Side-chain changes in an antibody Fv against a bacterial DUF2249 protein

The antibody covered a mostly helical surface of a bacterial DUF2249 domain-containing protein, where aromatic side chains lay beside a polar stretch of glutamines and glutamate. All structures were computed, and each change in binding reflects a model's assessment of the interface rather than a measurement.

Target: MNQQTFRANIDVRSIRPQERHPLIFRTFYELEPGEALLLTNDHDPKPLYYQFQQEQGENFNWQYLEEGPEIWQVQISKLG

Starting Fv: VH: QVQLVQSGGGVVQPGRSLKLSCLASGYPFAYYAMNWVKQRPGRGLEWIGRIIVGGGSTHYNQDFKDRFTISRDKSKNTLYLQMNSLRPEDTAVYYCARIYLLALADWGQGTLVTVSS VL: DIQMTQSPSTLSASVGDRVTITCKASENILFLLSWYQQKPGKAPKLLIYGASNLQTGVPSRFSGSGSGTDFTLTISSLQPDDFATYYCGQLLELPYTFGQGTKVEVK

Computed backbone of the complex, before any changes:
Amino acid sequence: MNQQTFRANIDVRSIRPQERHPLIFRTFYELEPGEALLLTNDHDPKPLYYQFQQEQGENFNWQYLEEGPEIWQVQISKLG
Amino acid sequence: QVQLVQSGGGVVQPGRSLKLSCLASGYPFAYYAMNWVKQRPGRGLEWIGRIIVGGGSTHYNQDFKDRFTISRDKSKNTLYLQMNSLRPEDTAVYYCARIYLLALADWGQGTLVTVSS
Amino acid sequence: DIQMTQSPSTLSASVGDRVTITCKASENILFLLSWYQQKPGKAPKLLIYGASNLQTGVPSRFSGSGSGTDFTLTISSLQPDDFATYYCGQLLELPYTFGQGTKVEVK
């Protein structure tokens, strides 16, 4: 039994830069409260964290699952 | 392309109210926070506040919190600024704006509000 | 509140000049600084986001640098279209704040 169920896995390493933001934010918008997406990157996606703050305020949770150096993974959960 | 088309300005006497509108197109309006920015004649830019995604929580610059209210109608893709108890120092151009990629990337054309007797 | 201080307030320059505008934040704003251009009667136009990233459609003669508290906008070779007022802005912390502007005018 998984403690957290991911509704989507987004590996940005395989996505064109200009397509990343629209895909990530559409996916997050479509989550129900309590659901999460998993984001995978080859670098710390810290700029995305600030984009979530600017768009969502405090309505999200950000948890690193893997912190590099080669693979970075973040769980992004919808709170409200 | 992203467009923010503003309306609702004008000349009003002190103590009156106005409601500004900002009609959005070219992007999924409901997915993004929206912001209002003030610019007094010959002066710099001043952030008024925002309305965030989801339940529509709002955050304000302290200078405006008591008199200005931000709202939106997702079904009409329209952002609003309700301005009450207007004062001469509220004379300014008011911009709606959307943050994209860490900056205010998309701006409306501005709406002039003039408060004078 | 985070105060943003630009210098100079006014800058006289000729076409072809290298122009440098600075912006200082009263607190560390990381890389969350943007630069805007504004011409009379028009809305601000985004030039640089995230301190150093060029917005789509902005000429490559514009560049941004810096992090933390000290930031610079550079125009490598000023063109006639570049006479305008320039603002920096921080989007790290509410209230979002802007510099007072730098007017670049014909020498």
């Amino acid at each position: 039994m998984n403690q957290q169920t991911f509704r989507a896995n987004i590996d940005v390493r395989s996505i064109r830069p200009q397509e990343r933001h629209p895909l990530i934010f559409r996916t997050f918008y479509e989550l129900e409260p309590g659901e999460a997406l998993l984001l995978t990157n080859d670098h710390d996606p810290k700029p995305l964290y600030y984009q979530f703050q600017q768009e969502q305020g405090e309505n999200f949770n950000w948890q690193y699952l893997e912190e590099g150096p080669e693979i970075w993974q973040v769980q992004i959960s919808k709170l409200g | 392309q992203v467009q923010l088309v503003q309306s609702g300005g004008g000349v009003v006497q002190p103590g009156r109210s106005l409601k500004l509108s900002c009609l959005a197109s070219g992007y999924p309006f409901a997915y993004y926070a929206m912001n209002w920015v003030k610019q007094r004649p010959g002066r710099g830019l001043e952030w008024i506040g925002r309305i965030i995604v989801g339940g529509g929580s709002t955050h304000y610059n302290q200078d405006f919190k008591d008199r200005f209210t931000i709202s939106r109608d997702k079904s009409k893709n329209t952002l609003y600024l309700q301005m009450n108890s207007l004062r001469p120092e509220d004379t300014a151009v008011y911009y709606c704006a959307r943050i994209y990629l860490l900056a205010l990337a998309d701006w409306g054309q501005g709406t002039l509000v003039t408060v004078s007797s | 509140d985070i105060q943003m201080t630009q210098s100079p307030s006014t800058l006289s320059a000729s076409v072809g000049d290298r122009v440098t505008i600075t912006c200082k934040a009263s607190e560390n704003i990381l890389f969350l600084l943007s630069w805007y251009q504004q011409k009379p009667g028009k809305a601000p136009k985004l030039l640089i986001y995230g301190a150093s990233n060029l917005q789509t459609g902005v000429p490559s003669r514009f560049s941004g640098s810096g992090s933390g508290t000290d930031f610079t906008l550079t125009i490598s070779s000023l063109q006639p279209d570049d006479f305008a007022t320039y603002y920096c802005g921080q989007l790290l912390e509410l209230p979002y704040t802007f510099g007072q502007g730098t007017k670049v005018e014909v020498k």

Numbering is sequential along each chain. Antibody residues are marked VH or VL, and unmarked residues belong to the target. Each mutant was compared with the baseline, the best design up to that point.

(1) Changing VH Y to K at position 32, A to H at 33 and R to H at 50 was predicted to diminish binding greatly. The original residues had touched H21, hydrogen-bonded to E55 and bonded to the Q53–Q54 backbone, respectively. The mutant had no reliable pose, and no single change could be blamed.

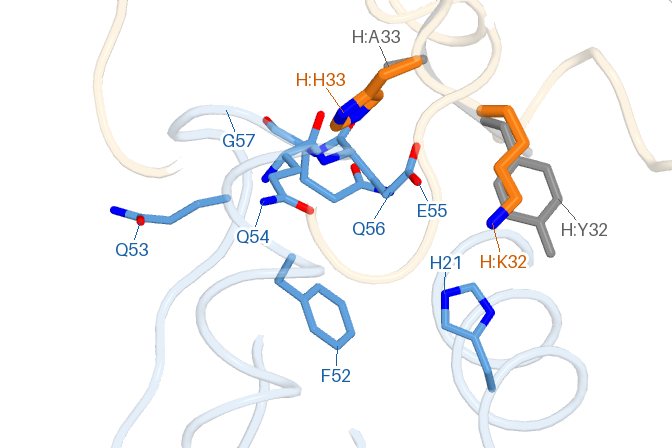
VH Y32K and A33H overlaid on the baseline pose near H21 and F52–G57, with old side chains gray, new ones orange and target residues blue. In every panel, a dashed line is a polar contact in that particular model; the description keeps to bonds found in a majority of the models.

(2) With L to F at VH position 101, in CDR-H3, computed binding held level. The ring lay against Q51 instead of H21, and VH Y32 gained contact with E55, apparently an even trade. Leucine stayed.

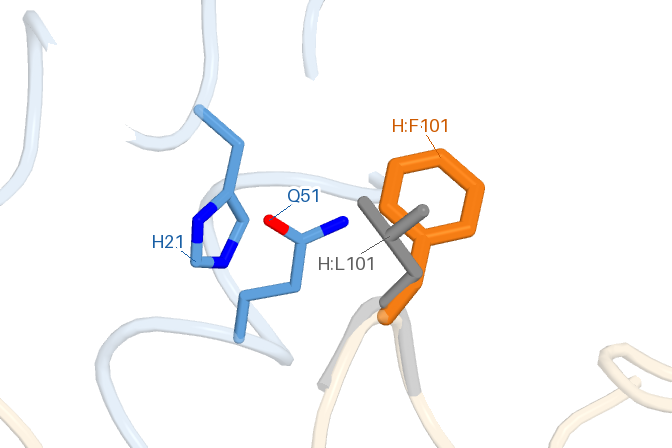
VH L101F with target H21 and Q51.

(3) L to I at VL position 91, in CDR-L3, was computed to be strongly unfavorable. Leucine had rested against Q54 and hydrogen-bonded to it through the backbone. The mutant could not be placed with confidence; isoleucine branches next to the backbone and may have crowded that bond.

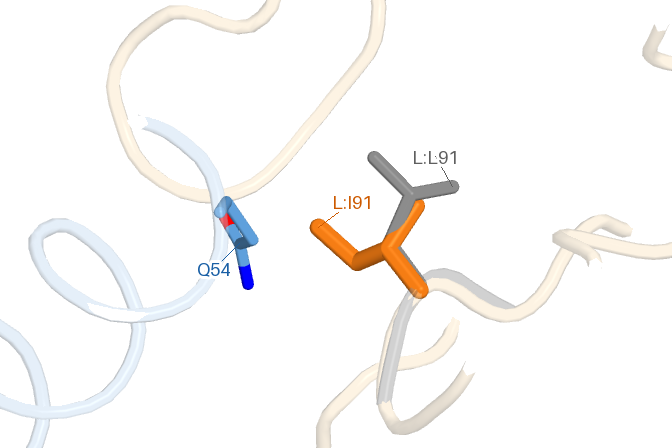
VL L91I with target Q54.

(4) Predicted affinity was far lower with Y to T at VH position 31, L to S at VH 102 and L to I at VL 91. The VH residues had covered R26 and Y29, and Y50 and Q51, respectively. No dependable pose emerged, but the VL change alone could have explained that.

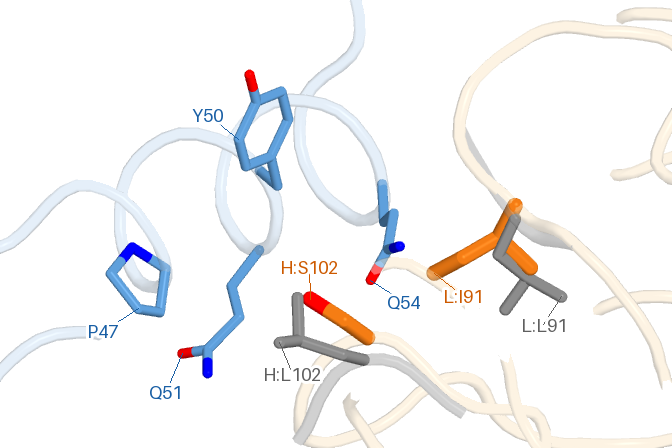
VH L102S and VL L91I overlaid on the baseline pose near P47, Y50, Q51 and Q54.

(5) L to V at VH position 102, L to M at VL 32 and L to I at VL 91 were together expected to hurt badly. The first two leucines had flanked Y50. The pose was uncertain, and VL I91 again obscured what the other changes did.

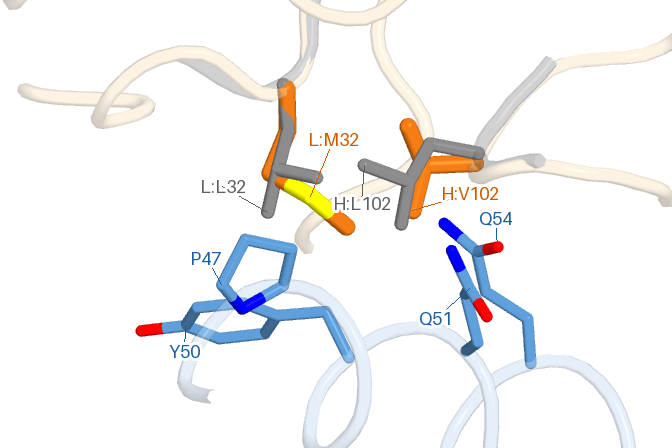
VH L102V and VL L32M overlaid on the baseline pose near P47, Y50, Q51 and Q54.

(6) Computed binding went down with Y to Q at VH position 100. The tyrosine had lain against H21, and the mutant's placement was unclear. Glutamine probably could not replace a flat aromatic face beside the histidine ring.

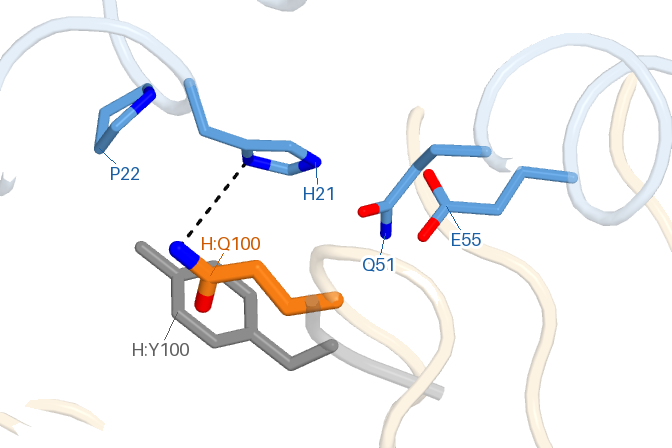
VH Y100Q with target H21, P22, Q51 and E55.

(7) Y to D at VH position 31, in CDR-H1, was predicted to diminish binding sharply. Tyrosine had spanned R26 and Y29. Aspartate gave no trustworthy pose despite the nearby arginine, suggesting that a broad ring mattered more than an opposite charge.

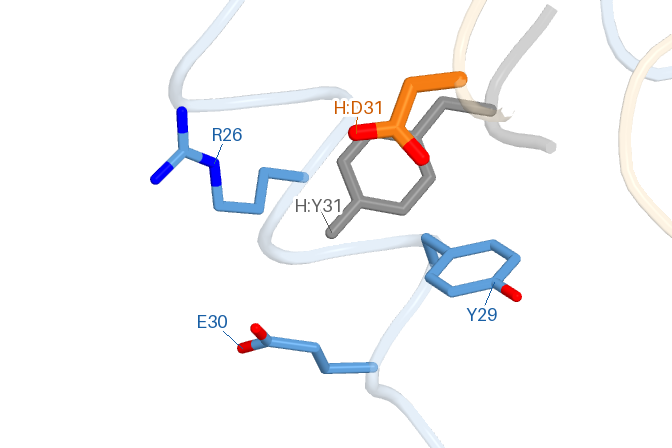
VH Y31D with target R26, Y29 and E30.

(8) Combining V to I at VH position 53, I to K at VH 99 and L to Y at VL 32 was computed to be highly unfavorable. The valine had touched Y29 and Q56 and paired with the E55 backbone, the isoleucine had met Q54, and the leucine Y50. The pose was unresolved and the effects inseparable.

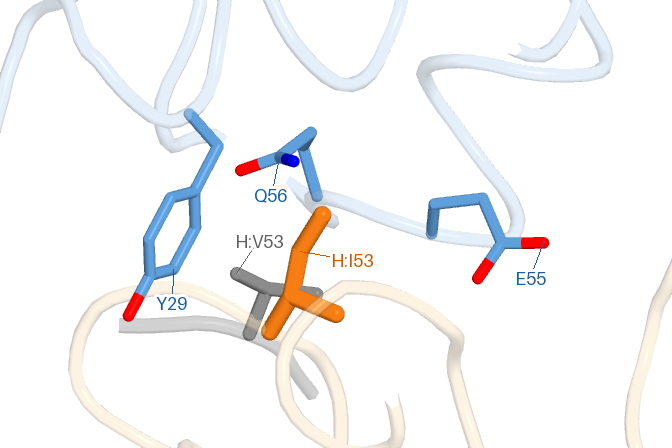
VH V53I overlaid on the baseline pose near Y29, E55 and Q56.

(9) For L to I at VH position 102, predicted affinity was much lower. Leucine had fitted against Y50 and Q51, whereas its isomer yielded no credible pose. Shape, beyond hydrophobicity, seemed to matter here.

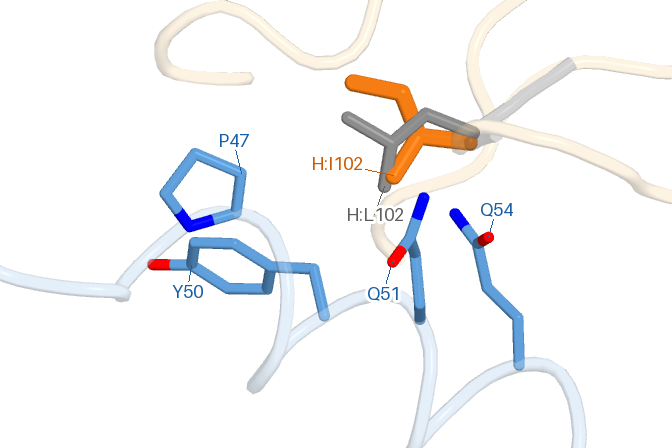
VH L102I with target P47, Y50, Q51 and Q54.

(10) L to A at VL position 92 was expected to hurt. Leucine had been part of the nonpolar cluster around Y50. The mutant's pose was uncertain, but a methyl group was presumably too short to reach that ring.

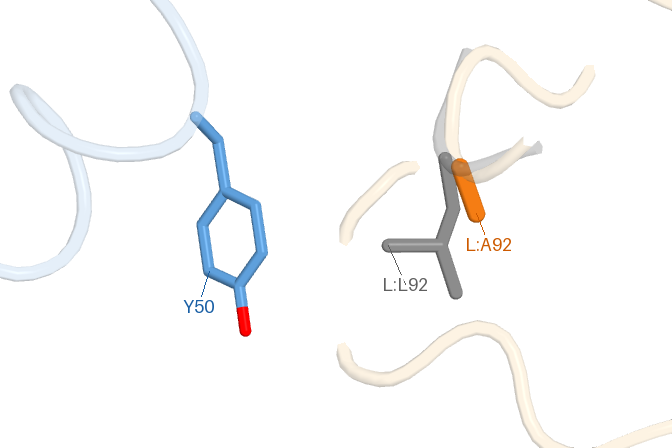
VL L92A with target Y50.

(11) L to K at VH position 101 was predicted to boost binding. Leucine had pressed against H21, while lysine only grazed H21 and Q51. These contacts did not explain the gain, though a polar residue may have suited the polar surroundings. This mutant became the baseline.

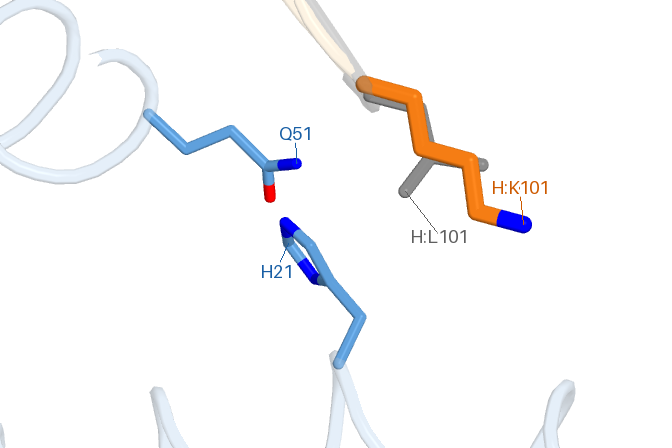
VH L101K with target H21 and Q51.

(12) Computed binding went down steeply with L to Q at VH position 102. No convincing pose replaced leucine's packing against Y50 and Q51. Together with the isoleucine result, this suggested a need for both leucine's shape and its nonpolar tip.

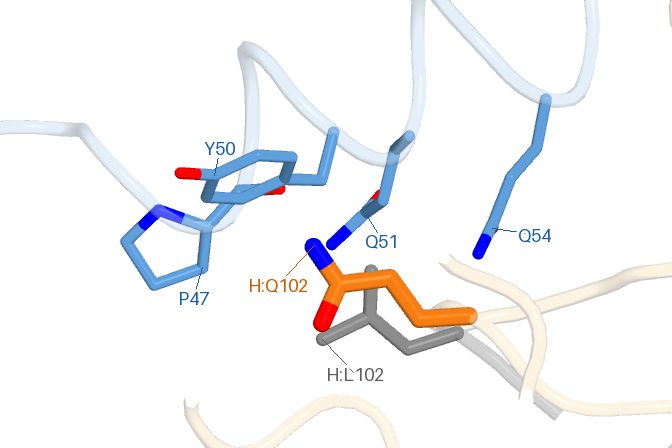
VH L102Q overlaid on the baseline pose near P47, Y50, Q51 and Q54.

(13) I to L at VH position 52, in CDR-H2, left predicted affinity essentially unchanged. Isoleucine had only brushed E55, Q56, G57 and N59. Leucine settled against Q56, but VH V53 lost that same contact, perhaps cancelling any benefit. Isoleucine was retained.

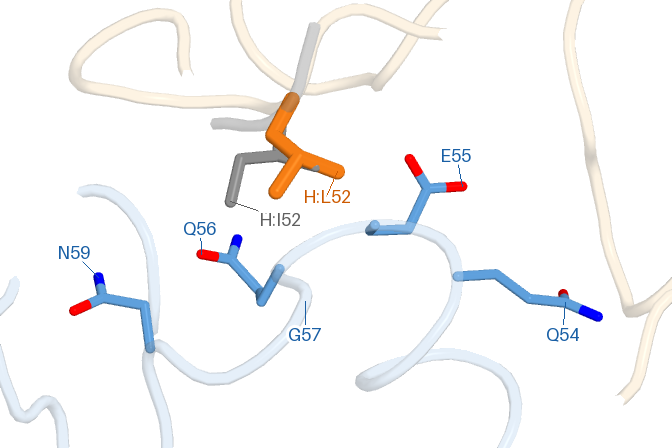
VH I52L with target Q54–G57 and N59.

(14) I to Q at VH position 52 was expected to hurt severely. The mutant lacked a reliable pose, although isoleucine's contacts had been light. Since leucine was tolerated, a hydrophobic side chain may have been needed to support the antibody loop.

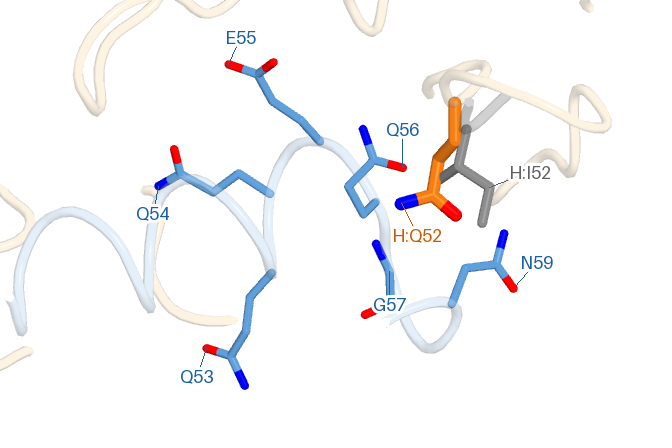
VH I52Q with target Q53–G57 and N59.

(15) G to I at VH position 55 was computed to be strongly favorable. Glycine had made no lasting contact, whereas isoleucine packed against N59. VH I52 also reached G57, VH Y32 reached F25, and the VH Y31 backbone hydrogen-bonded to Q56. These gains apparently outweighed the loss of backbone bonds from VH A33 and V53 to E55, and of VH V53's contact with Y29. The mutant became the baseline.

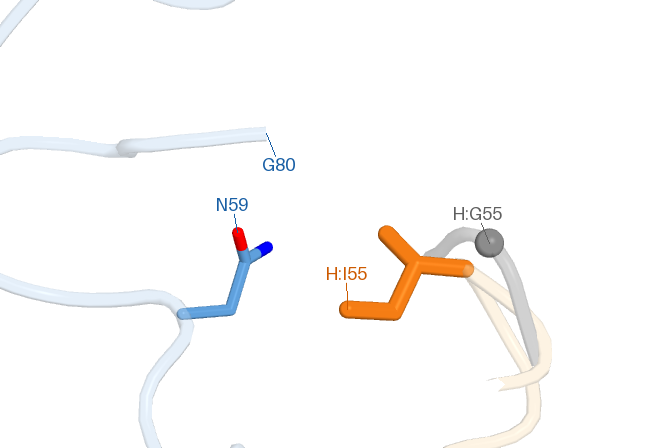
VH G55I with target N59 and G80.

(16) Predicted affinity was far lower with Y to N at VH position 32, L to A at VL 32 and Y to A at VL 96. Asparagine hydrogen-bonded to E55 but gave up tyrosine's packing against H21, F25 and E55. The alanines lost contact with Y50 and a light touch on Q54, respectively, and VL F31 also left Y50. New bonds to Q54 from VH R50 and VL L92 accompanied lost ones from VH R50 to Q53 and VL L91 to Q54. The combined loss of packing was the likely cause.

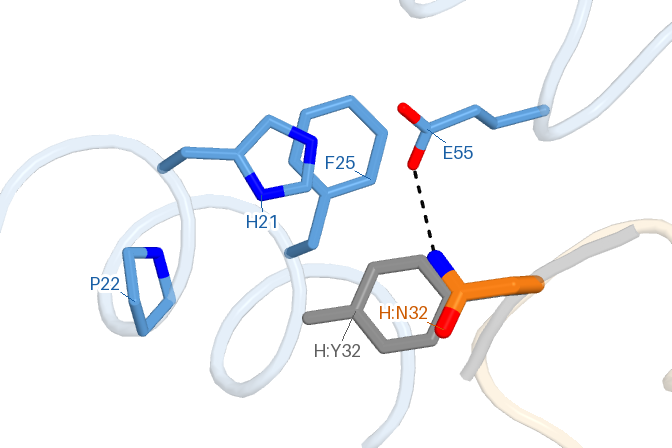
VH Y32N with target H21, P22, F25 and E55.

(17) L to Y at VL position 32, in CDR-L1, was predicted to diminish binding markedly. Tyrosine still met Y50, and VH L102 gained contact with Q54, but VL F31 lost its hold on Y50. The larger ring may have crowded its neighbor out.

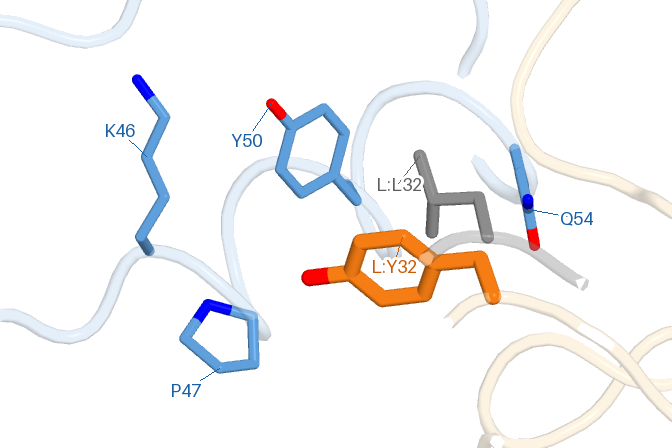
VL L32Y with target K46, P47, Y50 and Q54.

(18) Computed binding went up with K to S at VH position 101, A to G at VH 103 and L to G at VL 91. The lysine had by then packed against H21 and bonded to E55 through its backbone; serine kept that bond and exchanged the packing for a hydrogen bond to Q51. VH 103 still only skimmed Q54, and VL G91 preserved the backbone bond to Q54, suggesting that leucine's side chain was dispensable. No change could be credited alone, and all three were kept.

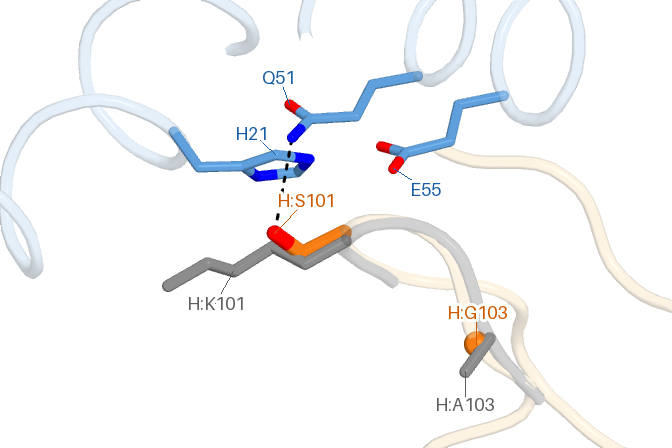
VH K101S and A103G with target H21, Q51 and E55.

This last mutant was the best design, carrying VH I55, S101 and G103 and VL G91. Its interface was modelled with confidence, and its predicted affinity was far higher than at the start.

Final Fv: VH: QVQLVQSGGGVVQPGRSLKLSCLASGYPFAYYAMNWVKQRPGRGLEWIGRIIVGIGSTHYNQDFKDRFTISRDKSKNTLYLQMNSLRPEDTAVYYCARIYSLGLADWGQGTLVTVSS VL: DIQMTQSPSTLSASVGDRVTITCKASENILFLLSWYQQKPGKAPKLLIYGASNLQTGVPSRFSGSGSGTDFTLTISSLQPDDFATYYCGQGLELPYTFGQGTKVEVK

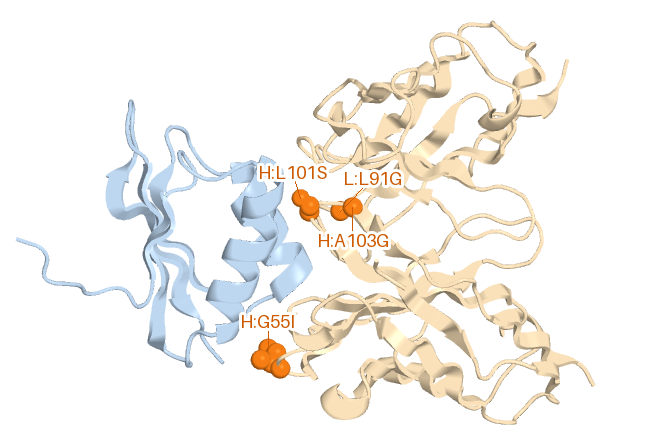
The final complex, with the target pale blue, the antibody pale orange and side chains that differ from the start as orange spheres.

The predictions favored a closely fitted nonpolar cluster around target Y50, with leucines at VH 102, VL 32 and VL 92, joined by VL L30 and F31. They favored tyrosines at VH 31, against R26 and Y29, and at VH 100, against H21; the case for VH Y32 rested on combined changes. Along the target's Q56–N59 stretch, they preferred isoleucine at VH 55 and either isoleucine or leucine at VH 52. The polar Q51, Q54 and E55 were met by hydrogen bonds, largely from the antibody backbone, with a polar residue at VH 101 and room for glycine at VL 91. The models argued against isoleucine at VL 91 or VH 102, tyrosine at VL 32, alanine at VL 92, and polar replacements at VH 31, 52, 100 or 102.